The binder covers a patch of strands and loops on GDP-mannose pyrophosphatase from Planctomycetota, mostly near the enzyme's N-terminus. All structures and binding effects described here were predicted by computer, and none was measured.

Target sequence: MNHEQEHSILWSGDYFRVIKRGTWEIAQRHHCSGVVGIIPITNDNEVILVEQYREPLRKNVIEFSAGLVGDESGSEHESLKKAAQRELLEETGYKAVDWTYLGNGPTSAGLTNETIHYFLATKLKQINHGGGIDNESITVHHIPFHELNSWLASQESNGKILDIKIYAGLYWLNCHFK

Starting antibody Fv: VH: QVQLVQSGAEVKKPGSSVKVSCKASGYTFTIPLIHWVRQAPGQGLEWIGYIYRPRGATEYNQKFKDKATITADESTNTAYMELSSLRSEDTAVYYCARLPSGSNYWGQGTLVTVSS VL: DIQMTQSPSTLSASVGDRVTITCSASSSLENIHWYQQKPGKAPKLLIYTTSNLASGVPARFSGSGSGTEFTLTISSLQPDDFATYYCHQINREPWTFGQGTKVEVK

In silico complex, binder last:
């Protein structure tokens, strides 16, 4: 009776579920609708990108540092900024003094309700070498901004996959450096 | 090789509380979603609720919301369920379980007996 | 809450018999699951999402149905199949089980 306006759970895994709402089949992470992404710039005007193997693609992907709000290493009520600070440190080994909120948007609006929130991180201080936690294996790249476009083109020519959100980041980076 | 190992049987007096543990053994990663299910003697199965450990998020069957409190300790890969204000009707075997669609893993069960 | 009602509650059968257990839901469901439980043991998944066999489950088990009516069938009962069977839904919280069907020696 009380469920007429709610969804049905079609499938439930360890980390996500598939629900049906009306005629839509929707993928959802368990108890998480928020993702943070971080665009870090060093004091030498280098952009930090990460590279890791992505099982869904079965390939290494070059992307901005990102993570879930309140994932296994955090708490449920973790703020967006606090989550971004944690993810930056875990993946890249950096802390940042200045944080600027850039905006948010859906990651795949026809499939999921996931929203990613982006921050610009500046005045970086390296704490360790990064590389991820638990079973993560993350390569950290430091690219001078004036070399970034050619570096990205070179990576694609060498068969690496670029996360599409890098191009949104290029918009924000161009705004920052202009 | 993968097991959920529960704490041993408990005998409790009415009005007291009990805390049942469920530890993952043989896993190389933390189990993110742990369910609790009970079975009273000679009865069927009742879903109590779950904890989603990455967020500390819980969901409860409303029937048990004032009876059970589900928690987890991330550092030891252990989930807990505390039953409060025990009554004789709370006598049951309590299972923890990992229940992804298409497979399932159950603890061995913990008998909680409530008697005067 | 979605009520799951199994029929029969108890079934006496012999090795080799075809056994059919039904599960009726109080509201339409997209799918259900079936569990087997032997005395003193935890439940074991047999069938998920109505008709898919869990790993290691013999082909003599099958499931079917839709809407409010679902069926578990054992085509030729074996000695290992004497147990209690439960239907189960996760479509809506709280997750609920049928009351069980005990399959016992005739």
């Amino acid at each position: 009776m009380n469920h007429e306006q709610e969804h049905s759970i079609l499938w439930s895994g360890d980390y996500f579920r598939v629900i049906k709402r009306g005629t839509w089949e929707i993928a959802q992470r368990h108890h998480c609708s928020g993702v943070v992404g971080i665009i870090p710039i060093t004091n030498d005007n280098e952009v930090i990108l990460v590279e890791q193997y992505r099982e869904p693609l079965r390939k290494n992907v070059i992307e901005f540092s990102a993570g879930l709000v309140g994932d296994e290493s955090g708490s449920e009520h973790e703020s967006l900024k606090k989550a971004a600070q944690r993810e930056l440190l875990e993946e890249t080994g950096y802390k940042a003094v200045d944080w600027t909120y850039l905006g948010n948007g859906p990651t795949s609006a026809g499939l999921t309700n996931e929203t990613i929130h982006y921050f610009l991180a500046t005045k970086l201080k390296q704490i360790n070498h990064g590389g991820g936690i638990d079973n993560e294996s993350i390569t950290v790249h430091h690219i001078p901004f004036h070399e970034l476009n050619s570096w990205l083109a070179s990576q694609e020519s060498n068969g690496k996959i670029l996360d599409i959100k890098i191009y949104a980041g290029l918009y924000w980076l161009n705004c920052h450096f202009k | 090789q993968v097991q959920l190992v529960q704490s041993g049987a408990e005998v409790k007096k009415p009005g007291s509380s009990v805390k049942v543990s469920c530890k993952a053994s043989g896993y190389t990663f933390t189990i993110p979603l742990i369910h609790w299910v009970r079975q009273a003697p000679g009865q069927g199965l009742e879903w109590i609720g779950y904890i989603y450990r990455p967020r500390g998020a819980t969901e409860y069957n409303q029937k048990f919301k004032d009876k059970a409190t589900i928690t987890a300790d991330e550092s030891t890969n252990t989930a807990y369920m505390e039953l409060s204000s025990l009554r004789s009707e709370d006598t049951a075997v309590y299972y923890c379980a990992r229940l992804p669609s298409g497979s399932n893993y159950w603890g061995q069960g913990t008998l909680v007996t409530v008697s005067s | 809450d979605i009520q799951m009602t199994q029929s029969p509650s108890t079934l006496s059968a012999s090795v080799g018999d075809r056994v059919t257990i039904t599960c009726s839901a109080s509201s339409s469901l997209e799918n259900i699951h079936w569990y087997q439980q032997k005395p003193g043991k935890a439940p074991k998944l047999l069938i998920y999402t109505t008709s898919n066999l869990a790993s290691g489950v013999p082909a003599r088990f099958s499931g079917s149905g839709s809407g409010t009516e679902f069926t578990l069938t054992i085509s030729s009962l074996q000695p290992d199949d004497f147990a209690t069977y439960y239907c189960h839904q996760i479509n809506r919280e709280p997750w609920t089980f049928g009351q069980g069907t005990k399959v016992e020696v005739k």

Numbering runs sequentially along each chain, not by an antibody scheme. Binder residues are marked VH or VL, and unmarked residues belong to the target.

In the starting model, VL lay along the Ser8–Leu10 strand and reached Lys20. VH covered Trp11 through Tyr15, the His30–His31 loop, and Val69 and Gly70. Each trial mutated the best design so far, called the parent.

## Trial 1: VH 100

The VH Pro100→Leu variant was predicted to bind on par with the parent. In CDR-H3, proline had rested against Gly13, and leucine also reached Asp14. Elsewhere, VL Arg92 gained a salt bridge with Glu6. The added contacts brought no clear advantage, so proline stayed.

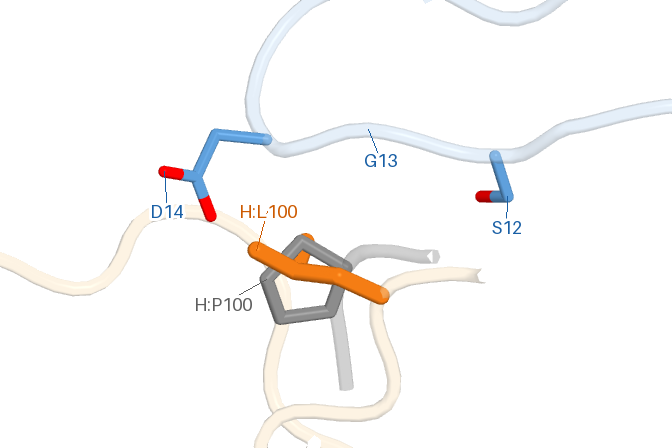
VH Pro100→Leu near Ser12, Gly13 and Asp14, with the old side chain gray, the new one orange and target residues blue. The close-ups each come from a single predicted structure, whose polar contacts are dashed; some don't hold up in repeat predictions, and the text doesn't count them.

## Trial 2: VH 33 and VL 93

Carrying VH Leu33→Met/VL Glu93→Tyr, the design was predicted to be a stronger binder and became the parent. In CDR-H1, methionine kept leucine's contact with His30. In CDR-L3, glutamate had lacked a stable partner, whereas tyrosine lay against Ile9. VH Glu59 lost its contact with His31. Covering a hydrophobic isoleucine with an aromatic ring plausibly helped, but neither mutation was tested alone.

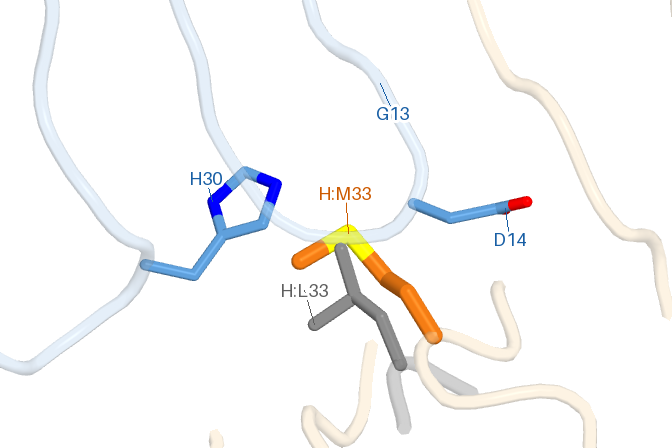
VH Leu33→Met with Gly13, Asp14 and His30.

## Trial 3: VH 56

With VH Gly56→Ser, the binder was expected to hold the target about as strongly as before. Neither residue made a lasting target contact from this CDR-H2 position, which may explain the indifference. Packing appeared between VH Tyr50 and His31 and between VL Tyr48 and Trp11, but the parent was retained.

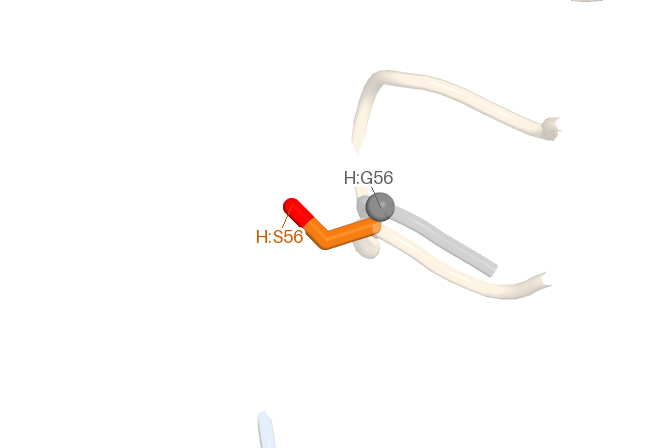
VH Gly56→Ser, with no target residue close enough to draw.

## Trial 4: VH 52 and 57

For VH Tyr52→Pro/VH Ala57→Ile, the computed verdict was strongly detrimental. In the parent's CDR-H2, tyrosine had leaned on His30 and His31, and alanine on His31. The variant could not be placed reliably on the target and was dropped. Losing the ring, constraining the backbone or crowding His31 could each have contributed.

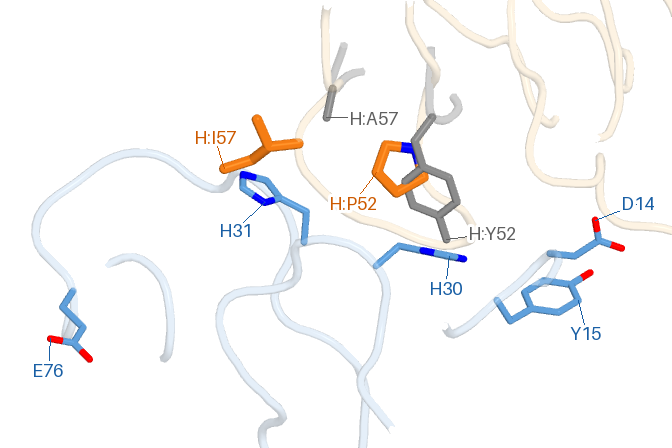
VH Tyr52→Pro/VH Ala57→Ile with Asp14, Tyr15, His30 and His31.

## Trial 5: VH 52

With VH Tyr52→Pro alone, the binder's modelled hold was far weaker than the parent's. Again no trustworthy binding geometry emerged, so proline was damaging even without the isoleucine. It probably could not replace an aromatic ring spanning two histidines, and it may also have distorted the loop. Tyrosine stayed.

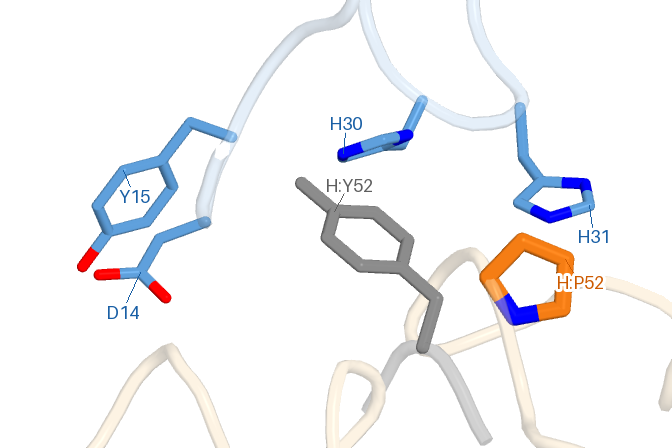
VH Tyr52→Pro laid onto the parent's pose, with Asp14, Tyr15, His30 and His31.

## Trial 6: VH 55

VH Arg55→Lys was modelled next and appeared to leave binding unaffected. Arginine had lain against His31, Cys32 and Gly70. Lysine preserved those CDR-H2 contacts and formed hydrogen bonds to the backbone of His31 and Val69. One long, positive side chain seemed to serve as well as the other, and the parent stood.

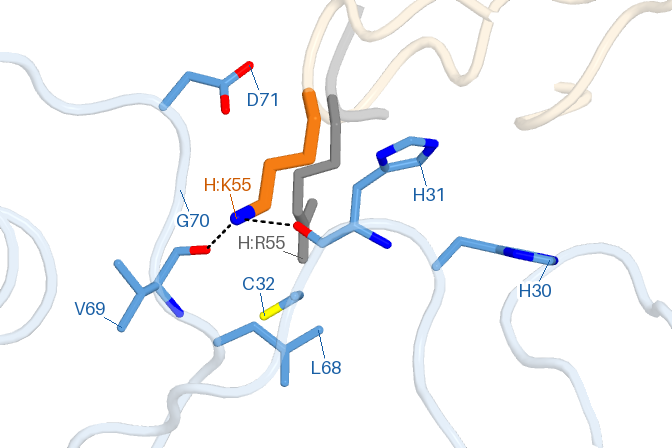
VH Arg55→Lys among His31, Cys32, Val69 and Gly70.

## Trial 7: VL 31

The VL Asn31→Phe variant was predicted to bind far more weakly and was discarded. This CDR-L1 asparagine had hydrogen-bonded to the backbone of Leu10, while with phenylalanine the binder's placement became uncertain. A phenyl ring cannot make that bond, and its bulk may have been hard to fit beside the strand.

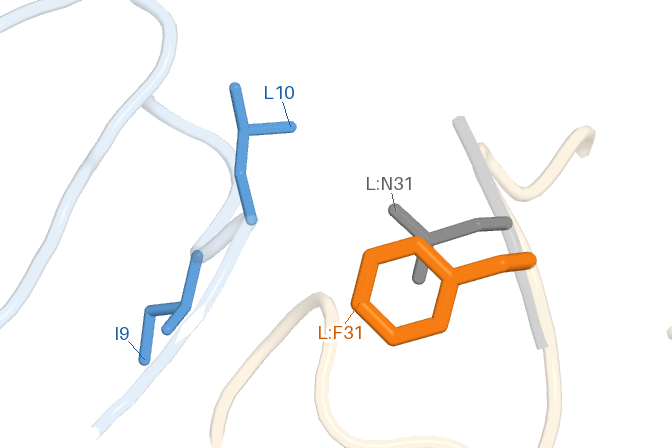
VL Asn31→Phe beside Ile9 and Leu10.

## Trial 8: VH 52 and 98

Carrying VH Tyr52→His/VH Arg98→Tyr, the design was computed to be a much weaker binder. The pair shrank the ring facing His30 and His31 and removed the CDR-H3 charge that had formed a salt bridge with Asp14. No dependable complex remained to inspect, and either mutation or both could have been responsible. Neither was kept.

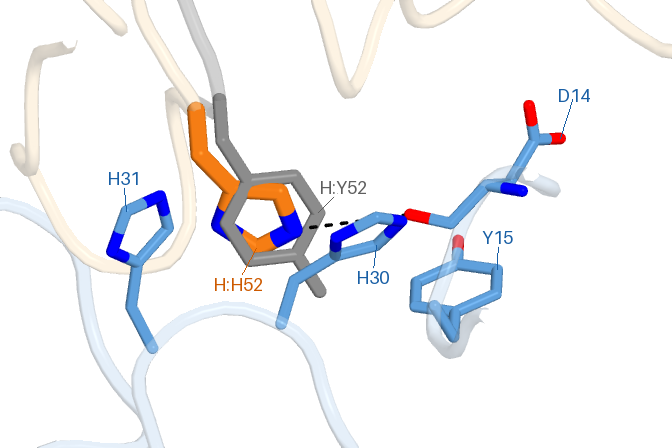
VH Tyr52→His with Asp14, Tyr15, His30 and His31.

## Trial 9: VH 32 and 98

Mutated by VH Pro32→Met/VH Arg98→Asp, the binder was expected to bind less strongly. Methionine retained proline's CDR-H1 contacts with Asp14 and Tyr15. Aspartate, however, replaced the salt bridge with a negative charge close to Asp14, and VH Ser101 lost its hydrogen bonds to the Ser12 backbone. Repulsion was a likely cause, although methionine's share was not isolated. The parent remained.

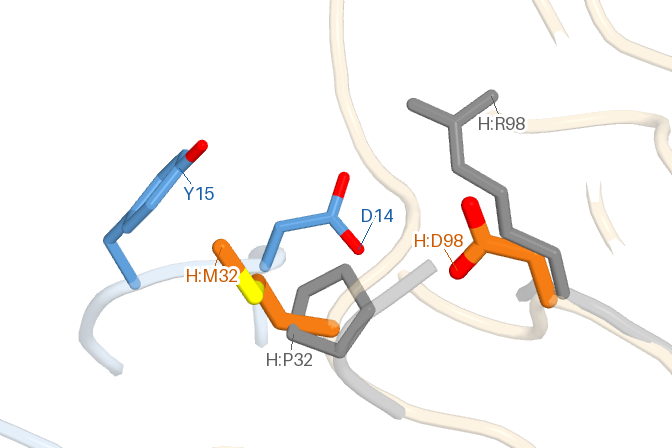
VH Pro32→Met/VH Arg98→Asp beside Asp14 and Tyr15.

## Trial 10: VH 100

For VH Pro100→Val, the computed verdict was beneficial, and the variant became the parent. Valine extended proline's contact with Gly13 to Asp14. Leucine had reached the same residues without benefit in an earlier parent, so the contacts alone did not explain the gain. Valine's shorter, β-branched shape may have fitted this loop more closely.

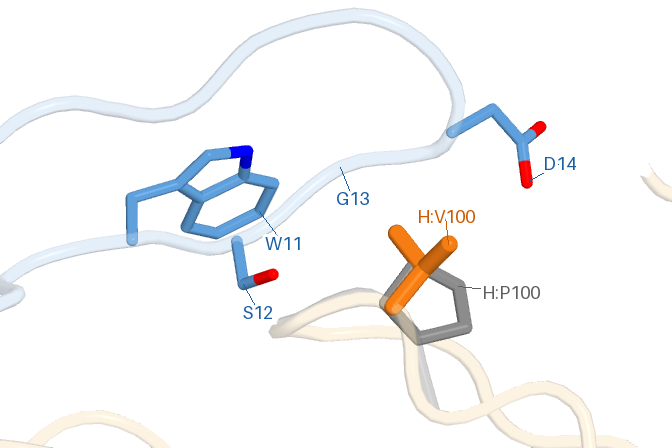
VH Pro100→Val with Trp11, Ser12, Gly13 and Asp14.

## Trial 11: VL 95

In the VL Trp95→Leu variant, the predicted hold on the target was essentially unchanged. The CDR-L3 tryptophan had rested on Ser12, whereas the smaller leucine found no consistent partner. That contact apparently contributed little, but with nothing gained, tryptophan stayed.

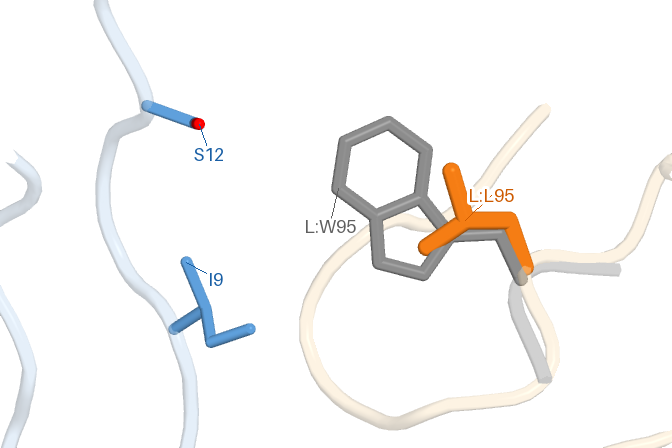
VL Trp95→Leu with Ile9 and Ser12.

## Trial 12: VL 49

When VL Thr49→Leu was modelled, it appeared to leave binding much the same. Threonine in CDR-L2 had only grazed Leu10, and leucine brushed Leu10 and Trp11. VH Arg55 also lost its hydrogen bond to the Val69 backbone. The larger side chain probably buried too little surface to matter, and it was not adopted.

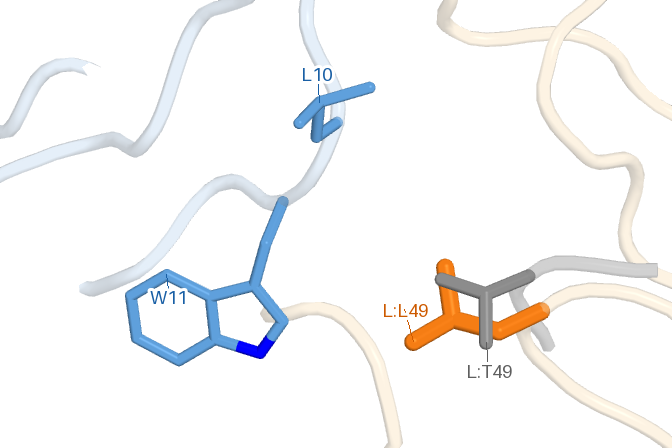
VL Thr49→Leu near Leu10 and Trp11.

## Trial 13: VH 55

The VH Arg55→Phe variant was predicted to bind more strongly than the parent and replaced it. Arginine had touched His31 and Gly70 and hydrogen-bonded to the Val69 backbone. Phenylalanine gave up that bond but nestled against His31, Cys32, Val69 and Gly70. Since lysine's hydrogen bonds had brought no gain, this site seemed to reward broad nonpolar packing more than polar bonding.

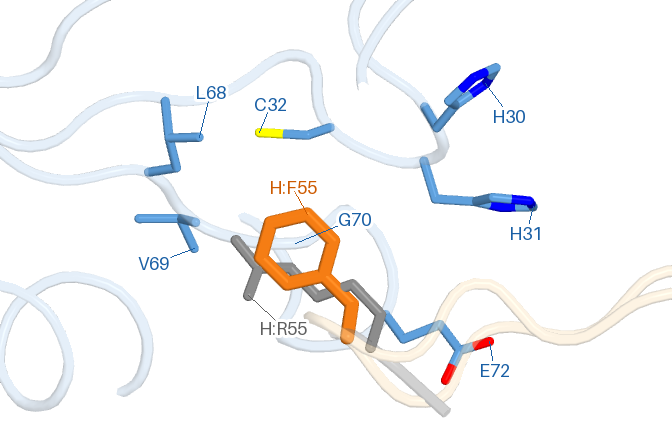
VH Arg55→Phe among His31, Cys32, Val69 and Gly70.

## Trial 14: VH 56 and VL 90

Carrying VH Gly56→Ser/VL Ile90→Phe, the design was predicted to bind much like the parent. Serine, like glycine, did not engage the target. In CDR-L3, isoleucine had skimmed Ile9 and Ser12, while phenylalanine pressed against Ile9 and Leu10.

VH Ser101 gained a backbone hydrogen bond to Trp11, but the side chains of VL Asn31 and VL Asn91 lost their bonds to the backbone of Leu10 and Ile9, respectively. Gains and losses may have cancelled, and neither mutation was carried forward.

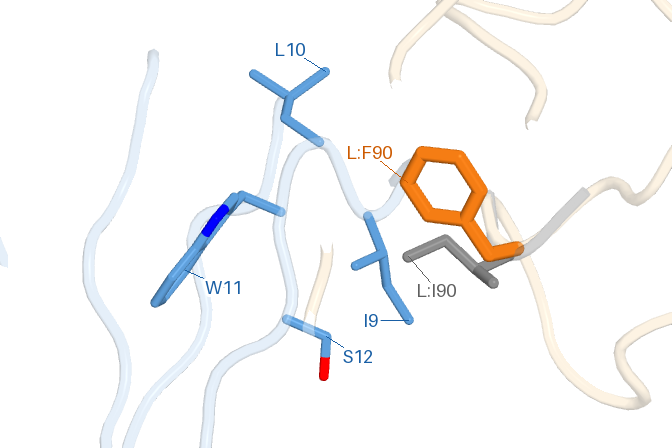
VL Ile90→Phe with Ile9, Leu10, Trp11 and Ser12.

## Trial 15: VL 29

With VL Leu29→Ile, the binder was expected to bind about as strongly, so the parent stood. Neither CDR-L1 side chain held a target contact. VH Ser101 gained a backbone hydrogen bond to Trp11, VL Asn91 traded its side-chain bond with the Ile9 backbone for one with Ser8, and VL Asn31 lost its bond to Leu10. That tolerated loss suggested that phenylalanine at VL 31 had done more than remove a hydrogen bond.

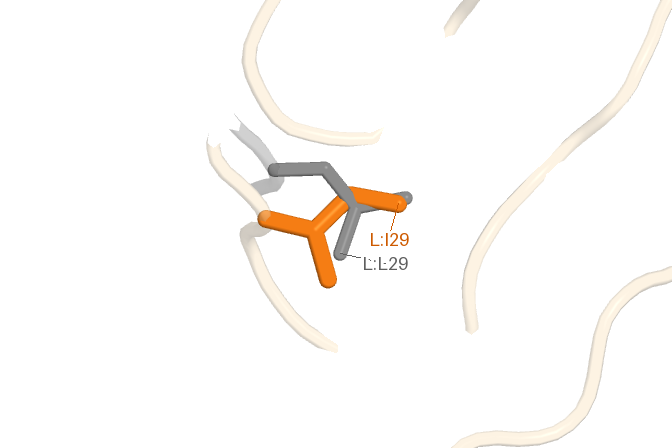
VL Leu29→Ile, with no target residue near enough to show.

## Trial 16: VH 56

For VH Gly56→Ser on the current parent, the computed verdict was inconsequential. As before, neither residue made a persistent contact with the target, even with phenylalanine now next door at VH 55. Glycine stayed.

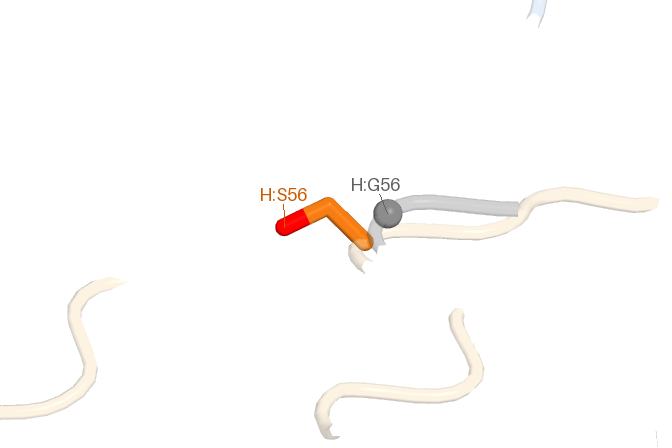
VH Gly56→Ser, with no target residue within drawing distance.

## The resulting design

The best design came from trial 13 and combined VH Leu33→Met/VH Arg55→Phe/VH Pro100→Val/VL Glu93→Tyr. It was predicted to bind far better than the starting Fv, with a confidently modelled interface.

Final sequence: VH: QVQLVQSGAEVKKPGSSVKVSCKASGYTFTIPMIHWVRQAPGQGLEWIGYIYRPFGATEYNQKFKDKATITADESTNTAYMELSSLRSEDTAVYYCARLVSGSNYWGQGTLVTVSS VL: DIQMTQSPSTLSASVGDRVTITCSASSSLENIHWYQQKPGKAPKLLIYTTSNLASGVPARFSGSGSGTEFTLTISSLQPDDFATYYCHQINRYPWTFGQGTKVEVK

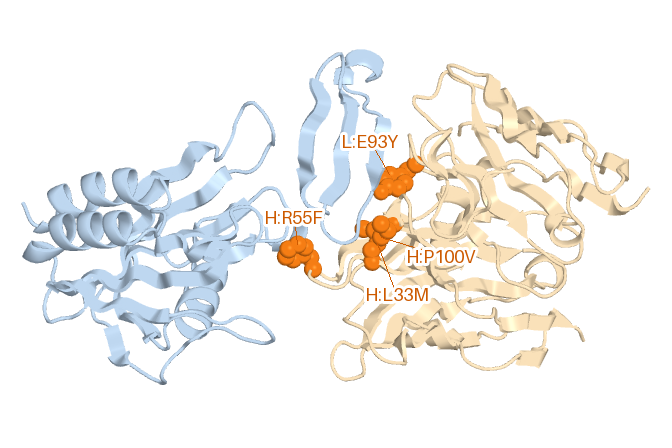
The whole final complex, with the target pale blue, the binder pale orange and side chains that differ from the start as orange spheres.

## What the target wants

Around His30 and His31, the predictions favored aromatic packing: tyrosine at VH 52, and phenylalanine at VH 55 reaching to Val69 and Gly70. VH Tyr50 and VH Ala57 also lined His31. At Asp14 they favored a positive partner, VH Arg98, together with a compact valine at VH 100.

Along the target's strand, the preferred design used small polar residues to bond with the backbone: VL Asn91 with Ile9, VL Asn31 with Leu10 and VH Ser101 with Ser12. Salt bridges joined VL Glu30 to Lys20 and VL Arg92 to Glu6, though neither position was varied. VL Tyr93 on Ile9 and VH Met33 on His30 were favored as a pair.

The predictions argued against proline at VH 52 and a bulky phenyl ring at VL 31. Replacing VH Arg98 also looked unfavorable, although that evidence came only from double mutations. The substitutions tried at VH 56 and at VL 29, 49, 90 and 95 offered no predicted gain.